# Mutating a nanobody against a Flavobacteriales nuclear pore complex subunit

Target, a nuclear pore complex subunit from Flavobacteriales (possibly a single domain): MENINYLATEKTPEVNFDFQKGEFLVRGISIPENTVDFYHGLIFALREYAKDPQPNSILRIGLEYFNTSTSVIILKILNALEMAETSKVEVIWYYEEDDIEMEEVGLDFKEMTSVSFNLHPVEDLYAV

Starting nanobody (VHH), with both chains numbered sequentially: EVQLVESGGGLVQAGGSLRLSCVASGIDVSESYLAWYRQPPGNERDWVATIGRRLILFADSVKGRFTVSRDNAKNTLYLQMNSLEPEDTATYYCWDRRNKIWGQGTLVTVSS

The predicted pose of the binder on its target:
């Protein structure tokens, strides 16, 4: 599988998917004009990865802001990683320390997935 | 013992509305992660909606027409279904993700 690297824009996050290392990053702002168009290929690639994953997989999510349609996408990403049954999967939800709303959103996703999901407060989402 | 009991199903004409209830015992609805699923005749159960602390998520097929709410005093989860279509005909189930418990379901039939 070829790695996927998207630069951040004002409406879409930075994305770095390294399938050889099992290391995945989604960071920034997610308010795409067409959410399906932006994420469909990423979700497909994660589902394909889950069929023959690395022994360890880590997804780092650090979203400063996202729209409602991205919420369902995040759930689909988590469900795709649940399919990687032969991998030790960890998800790290980064949020800025004083962002109570984003912390509570992270707690909701933690309860909605069976993969290891850990919340990590930071001062700067972009310094991780 | 955790139990979930759905009610409020029935026959309704297309364009109509129904409110379903899921009465819980053995858990606190205000602290729970509950979902609505539906099973159309002859088909598998499909996800409809999930409610958490901040997130309320809906399947694309019902977004904008259905809402969810809690009544903590009655320990009840509601599904408000508006602008019903014949394709919404199904048995509707409440599900507790944490305890993996289903309710018995309530039948909704939408006629044209």

All structures and binding effects here are computed predictions, untested by experiment.

## 1. D28L/R53P/R54V

The starting nanobody is the first reference. Its D28, in CDR1, has no persistent target contact. In CDR2, R53 and R54 make backbone hydrogen bonds to target D108, and R54 also lies against E101, E104 and V105, forming a salt bridge with E104.

With D28L/R53P/R54V introduced, predicted affinity falls sharply. The mutant cannot be placed reliably on the target. Proline lacks a backbone NH and may break a bond to target D108, but the three mutations are not separated here.

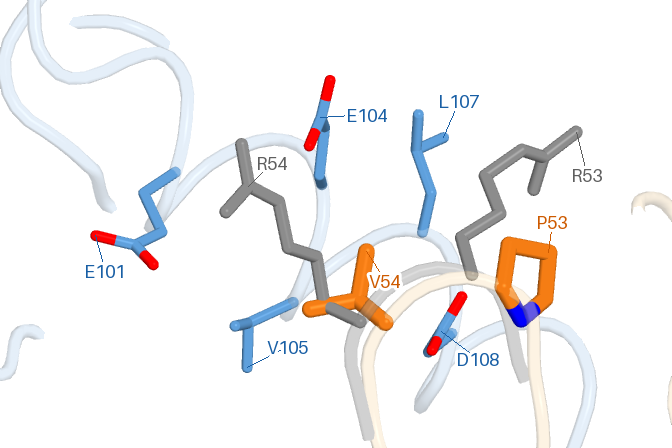
R53P and R54V near target E101, E104, V105 and D108, with old side chains gray, new ones orange and target residues blue. Only one of the repeated predictions is pictured each time, with dashes for its possible hydrogen bonds; the discussion ignores those that don't recur across predictions.

## 2. G52D/L55R

In CDR2, G52 grazes target D108 and M112. Binder L55 nestles among target V105, D108, F109 and M112, and its backbone bonds to D108.

As a variant of the reference, G52D/L55R is predicted to be a far weaker binder. No dependable bound structure emerges. Either charge could be responsible: aspartate would approach target D108, and arginine would enter a largely nonpolar patch.

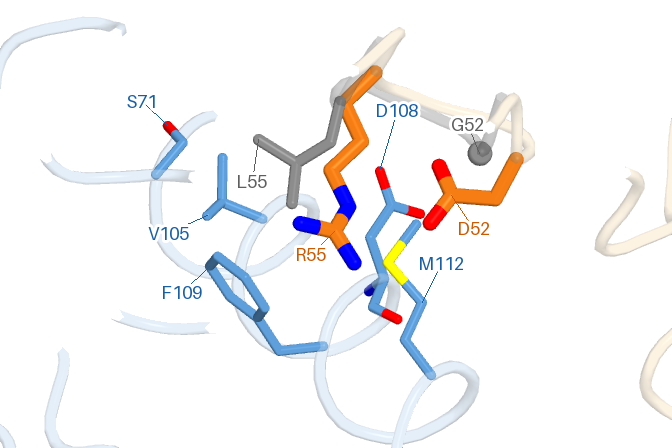
G52D/L55R laid onto the reference pose, near target V105, D108, F109 and M112.

## 3. R97W

R97, in CDR3, rests on target M112 and hydrogen-bonds to the backbone of E111 and M112.

R97W has essentially no effect on modeled binding, and the reference stays. Tryptophan keeps the contact with target M112 without the hydrogen bonds, while binder L55 loses touch with that methionine. Added nonpolar surface may roughly offset these losses.

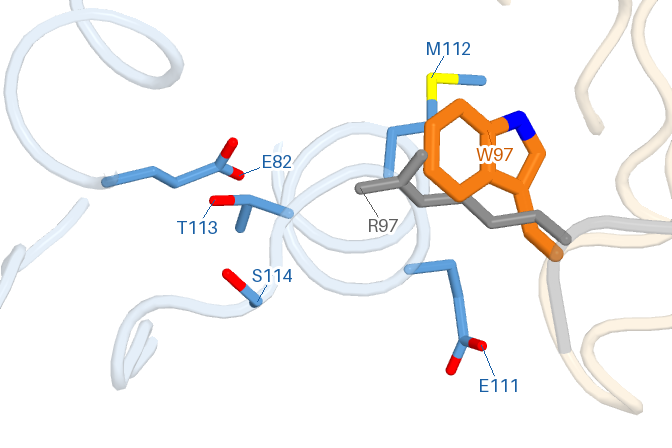
R97W beside target E82, E111 and M112.

## 4. G52A/R54K

Binder G52 sits just within reach of target D108 and M112, while binder R54 runs along target E101, E104 and V105, pairing with E104.

Set against the reference, G52A/R54K is predicted to bind about the same, and is not kept. Alanine now presses on target D108. Lysine forms salt bridges with target E101 and E104 and keeps the backbone bond, but leaves V105. A methyl group appears to fit at position 52, and the extra salt bridge brings no evident net gain in this pairing.

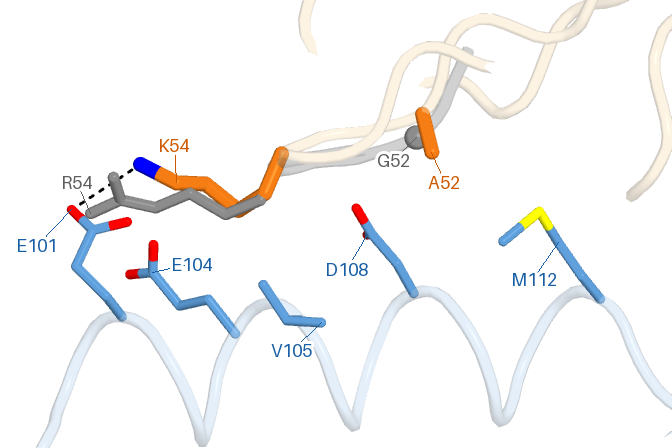
G52A/R54K with target E101, E104, V105 and D108.

## 5. L55R

This mutation, now alone, replaces the CDR2 leucine lodged among target V105, D108, F109 and M112.

L55R: a much worse binder in the prediction. The complex has no well-defined arrangement, probably because burying a charge among these nonpolar side chains is costly, even with target D108 nearby. This mutation would suffice to explain mutant 2.

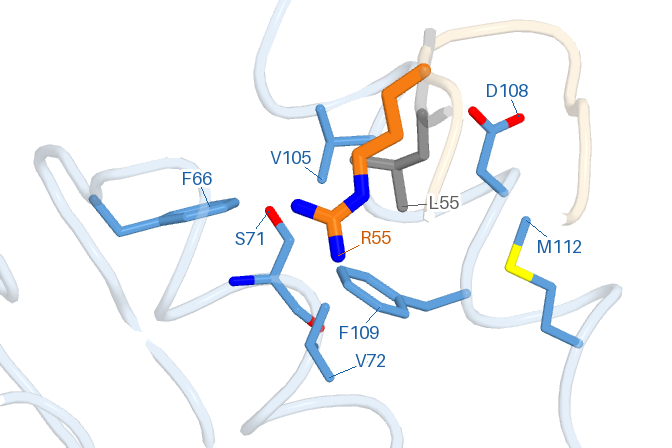
L55R superimposed on the reference pose, amid target V105, D108, F109 and M112.

## 6. E31T/R54V/F58Y

E31, in CDR1, has no lasting target contact, and F58, in CDR2, only brushes target V72. Binder R54 holds its salt bridge to target E104.

E31T/R54V/F58Y makes the modeled nanobody bind better, and all three mutations enter the reference. Valine contacts target E104 and V105 and retains the backbone bond to D108. Binder T31 and Y58 add no contacts, though L57 now reaches target L75. Compact packing by valine is a plausible source of the gain, but it is not isolated. Its presence here suggests that mutant 1 suffers from its other mutations.

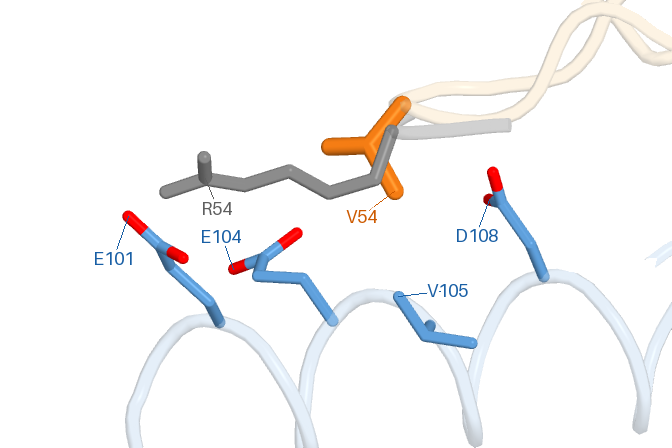
R54V alongside target E101, E104, V105 and D108.

## 7. Y33R/V54E/L55K

Y33, in CDR1, hydrogen-bonds to target D108 and lies across D108, E111 and M112. Binder V54 meets target E104 and V105, and binder L55 occupies the patch around target F109.

With Y33R/V54E/L55K in place, computed affinity drops steeply. No trustworthy pose is available to show why. Likely liabilities are the lost aromatic ring, a glutamate beside target E104, and another positive charge in the leucine's site.

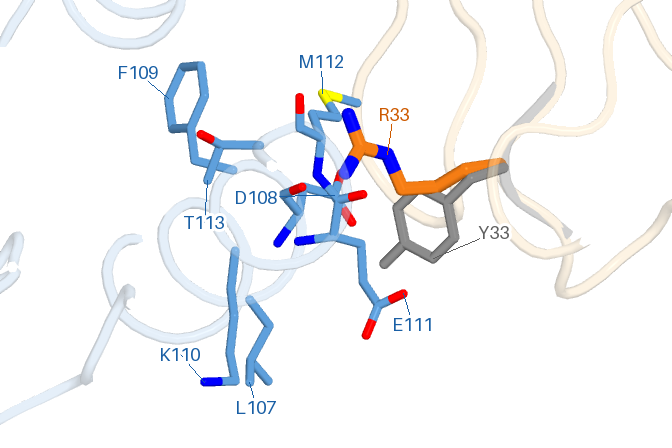
Y33R overlaid on the reference pose, near target D108, E111 and M112.

## 8. R53Q/I56T

In the current reference, binder R53 forms a salt bridge with target E104 as well as its backbone bond to D108. I56, also in CDR2, makes no consistent contact.

Relative to the reference, R53Q/I56T is a stronger predicted binder, and both mutations are carried forward. Glutamine preserves the backbone bond without the salt bridge, threonine gains no contact, and binder L55 slips off target M112. These contacts do not explain the gain, but they suggest that the salt bridge is dispensable.

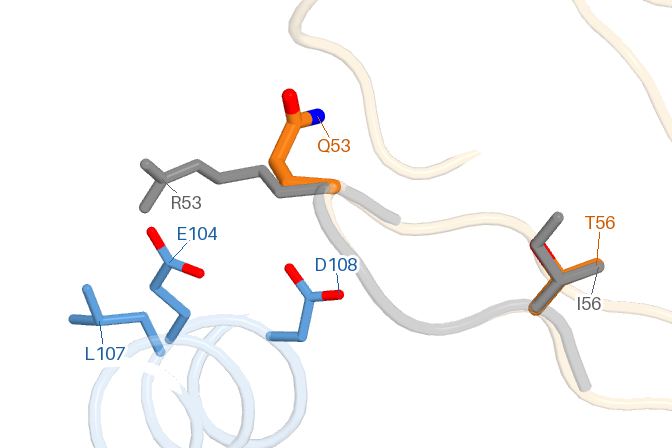
R53Q/I56T with target E104, L107 and D108.

## 9. Y33L

Binder Y33 spans target D108, E111 and M112, with a hydrogen bond to D108.

Y33L is unfavorable for predicted binding. Leucine still touches target E111 and M112 but loses D108 entirely. Binder L55 and L57 gain contact with target M112, and binder R97 bonds to the backbone of target E111. These additions apparently cannot replace the tyrosine's hold on the aspartate.

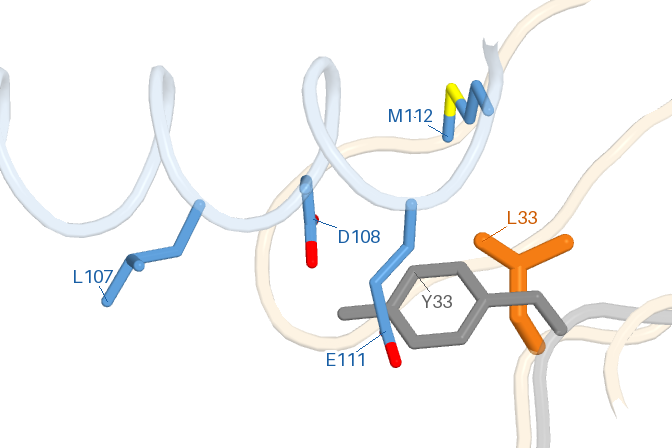
Y33L facing target D108, E111 and M112.

## 10. T50Y/L55M

T50, in CDR2, leans on target M112. Binder L55 contacts target V105, D108 and F109.

Compared with the reference, T50Y/L55M is expected to bind far more weakly. Methionine reproduces the leucine's contacts, backbone bond included, whereas tyrosine hardly meets target M112. The ring may be too bulky for the threonine's place, although a cost from the more flexible methionine cannot be excluded.

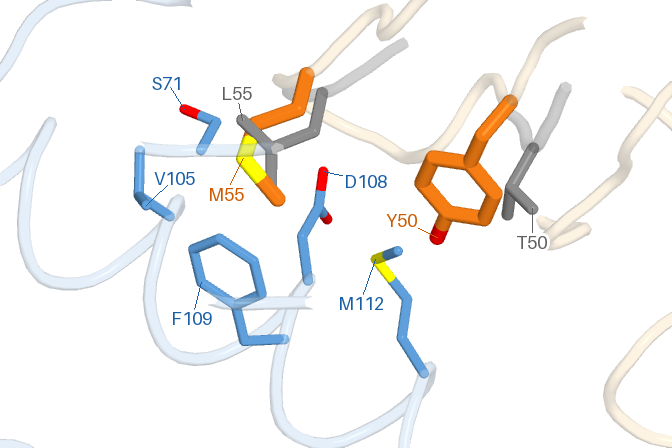
T50Y/L55M near target V105, D108, F109 and M112.

## 11. L55F/L57M

Both leucines belong to CDR2. L55 sits against target V105, D108 and F109, and L57 against target S71, V72 and L75.

L55F/L57M: a far poorer binder by computation. The model settles on no reliable complex, although both replacements are hydrophobic. Shape therefore seems to matter too. Phenylalanine may crowd its site, but the methionine could share the blame.

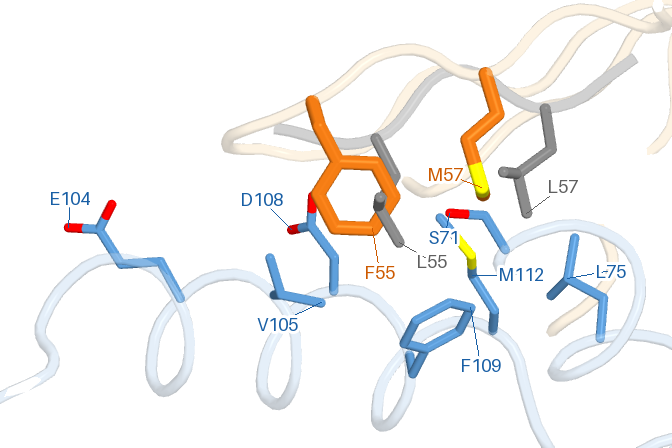
L55F/L57M among target S71, L75, V105 and F109.

## 12. R97I

Binder R97 now forms a salt bridge with target E82, besides touching M112 and bonding to its backbone.

R97I is predicted to make the nanobody bind better, and it joins the reference. Isoleucine keeps only the contact with target M112. A compact hydrophobe may cover the methionine without arginine's cost in desolvation and lost flexibility. Tryptophan's neutral result, on an earlier background, suggests that hydrophobicity alone is not enough.

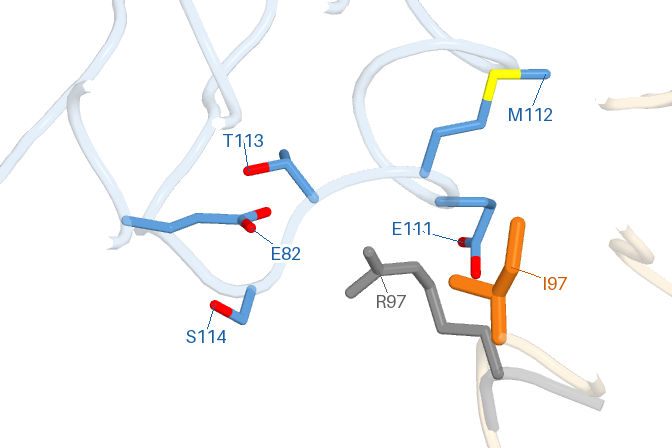
R97I next to target E82, E111 and M112.

## 13. G52K/Q53H/L57Y

Within CDR2, G52 skims target D108 and M112, Q53 bonds through its backbone to target D108, and L57 contacts target S71 and L75.

With G52K/Q53H/L57Y introduced, modeled affinity falls a long way. The binding geometry is too uncertain to assign contacts. Lysine may not fit where glycine and alanine do, and tyrosine may crowd the target helix carrying S71, but no single cause is established.

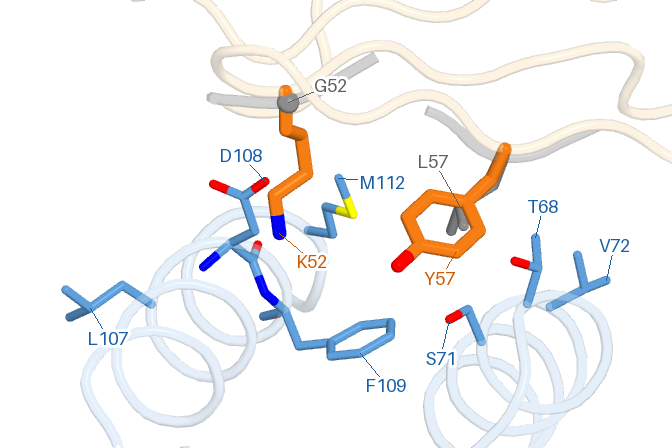
G52K and L57Y placed on the reference pose, near target S71, V72, D108 and M112.

## 14. Q53R/V54R

These mutations restore the starting arginines of CDR2. Binder Q53 and V54 both make backbone bonds to target D108, and the valine fits against E104, V105 and D108.

As a variant of the reference, Q53R/V54R is a weaker predicted binder. Both backbone bonds survive. Binder R54 gains salt bridges with target E101 and E104 but gives up the packing against V105 and D108. In line with mutants 6 and 8, close packing seems worth more here than charge pairing by long, flexible side chains.

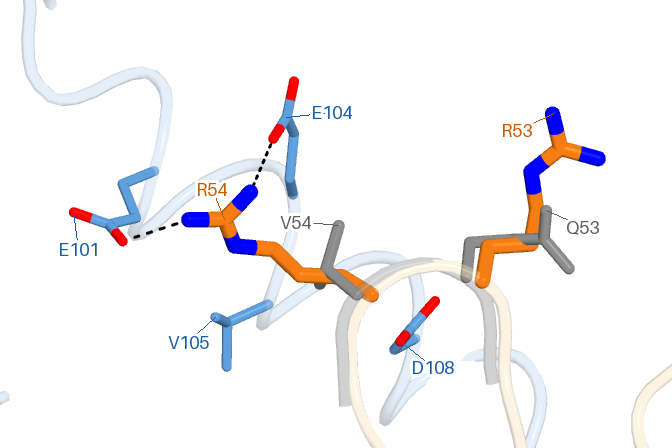
Q53R/V54R beside target E101, E104, V105 and D108.

## 15. G52R/V54A/L55N

Binder G52 lightly touches target D108 and M112. Together, binder V54 and L55 cover target E104, V105, D108, F109 and M112.

G52R/V54A/L55N is strongly unfavorable for computed binding. No credible docked structure results. The mutant plausibly crowds position 52 while stripping nonpolar surface from positions 54 and 55, in unknown proportions.

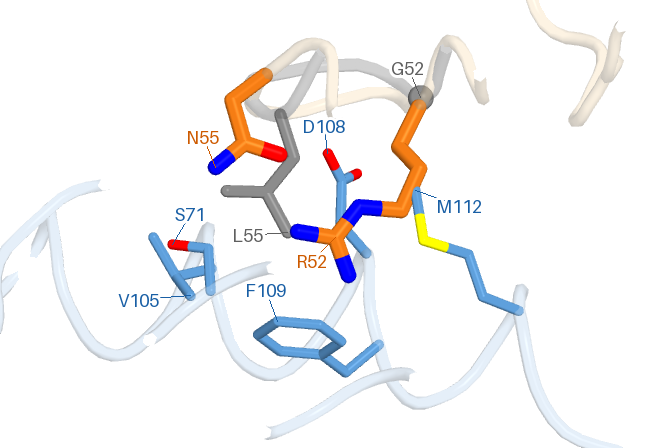
G52R and L55N mapped onto the reference pose, with target V105, D108, F109 and M112.

## 16. Q53P

Binder Q53 engages the target only through its backbone hydrogen bond to D108.

Against the reference, Q53P is predicted to bind more weakly. Proline makes only glancing contact with target D108, and a new salt bridge from binder D60 to target K76 does not make up the difference. The likely cause is proline's missing NH, since arginine and glutamine both supply the bond.

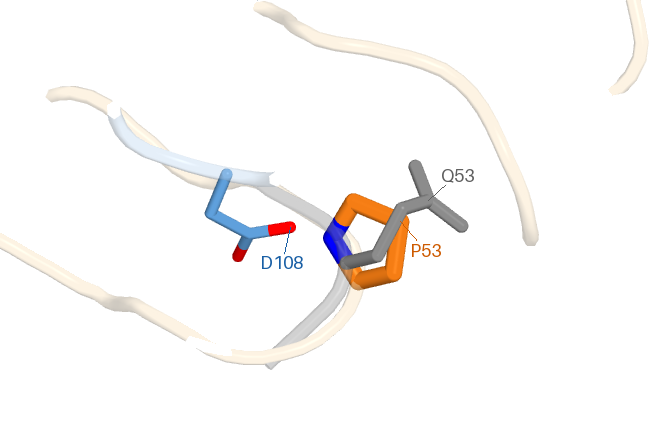
Q53P opposite target D108.

## 17. Y33K

Binder Y33 still covers target D108, E111 and M112 and hydrogen-bonds to D108.

Y33K: a much worse predicted binder. Lysine forms salt bridges with target D108 and E111 and bonds to the backbone of L107, but leaves M112. Binder D60 pairs with target K76, while binder W47 and V54 lose their packing against target V72 and D108, respectively. Complementary charge appears to be a poor substitute for a broad ring that both packs and hydrogen-bonds.

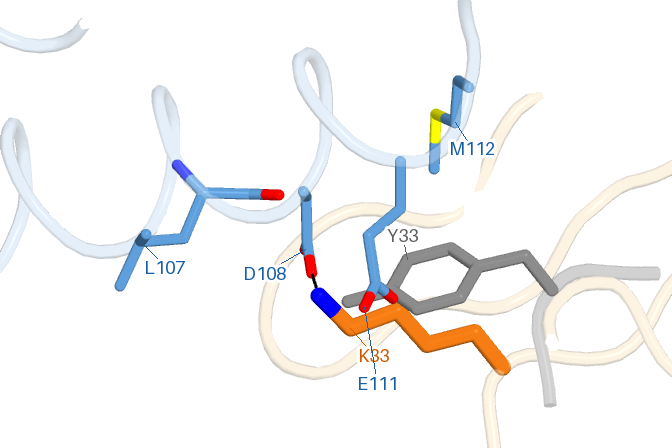
Y33K near target L107, D108, E111 and M112.

## The final design and what the target favors

The best design is mutant 12, which carries E31T/R53Q/R54V/I56T/F58Y/R97I. It is predicted to bind far better than the starting nanobody, and its interface is modeled with confidence.

Final sequence: EVQLVESGGGLVQAGGSLRLSCVASGIDVSTSYLAWYRQPPGNERDWVATIGQVLTLYADSVKGRFTVSRDNAKNTLYLQMNSLEPEDTATYYCWDIRNKIWGQGTLVTVSS

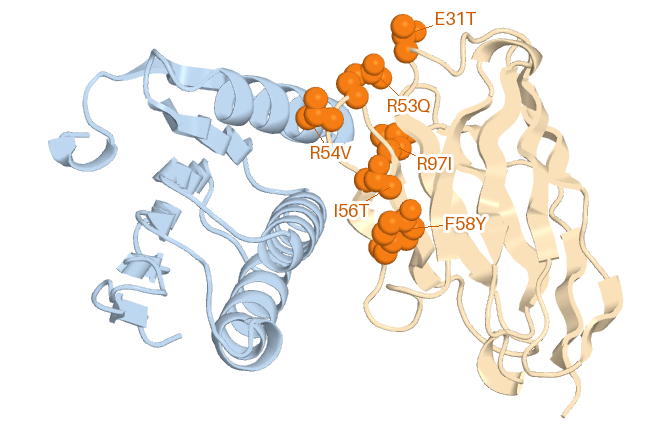
The whole final complex, with the target pale blue, the binder pale orange and side chains that differ from the start as orange spheres.

The predictions favor a binder organized around target D108, which takes hydrogen bonds from binder Y33 and from the backbone of positions 53 to 55. Tyrosine is preferred at 33 over both leucine and lysine. Position 53 appears to need a free backbone NH, and position 52 a small residue such as glycine or alanine.

Around this anchor, the models favor compact, mostly nonpolar side chains: leucine at 55 against target V105, F109 and M112, valine at 54 against V105, and isoleucine at 97 and threonine at 50 against M112. Binder L57 and framework W47 cover the target helix bearing S71, V72 and L75, and binder R98 keeps a salt bridge to target E111. The preferences at 50, 52, 54 and 57 rest on combined mutations, and positions 47 and 98 are never varied.

The predictions argue against charge at 55, proline at 53 and, less certainly, bulky residues at 50, 52 or 57. Although this face of the target is acidic, they do not reward adding lysine or arginine for extra salt bridges. They favor close packing and intact hydrogen bonds to target D108.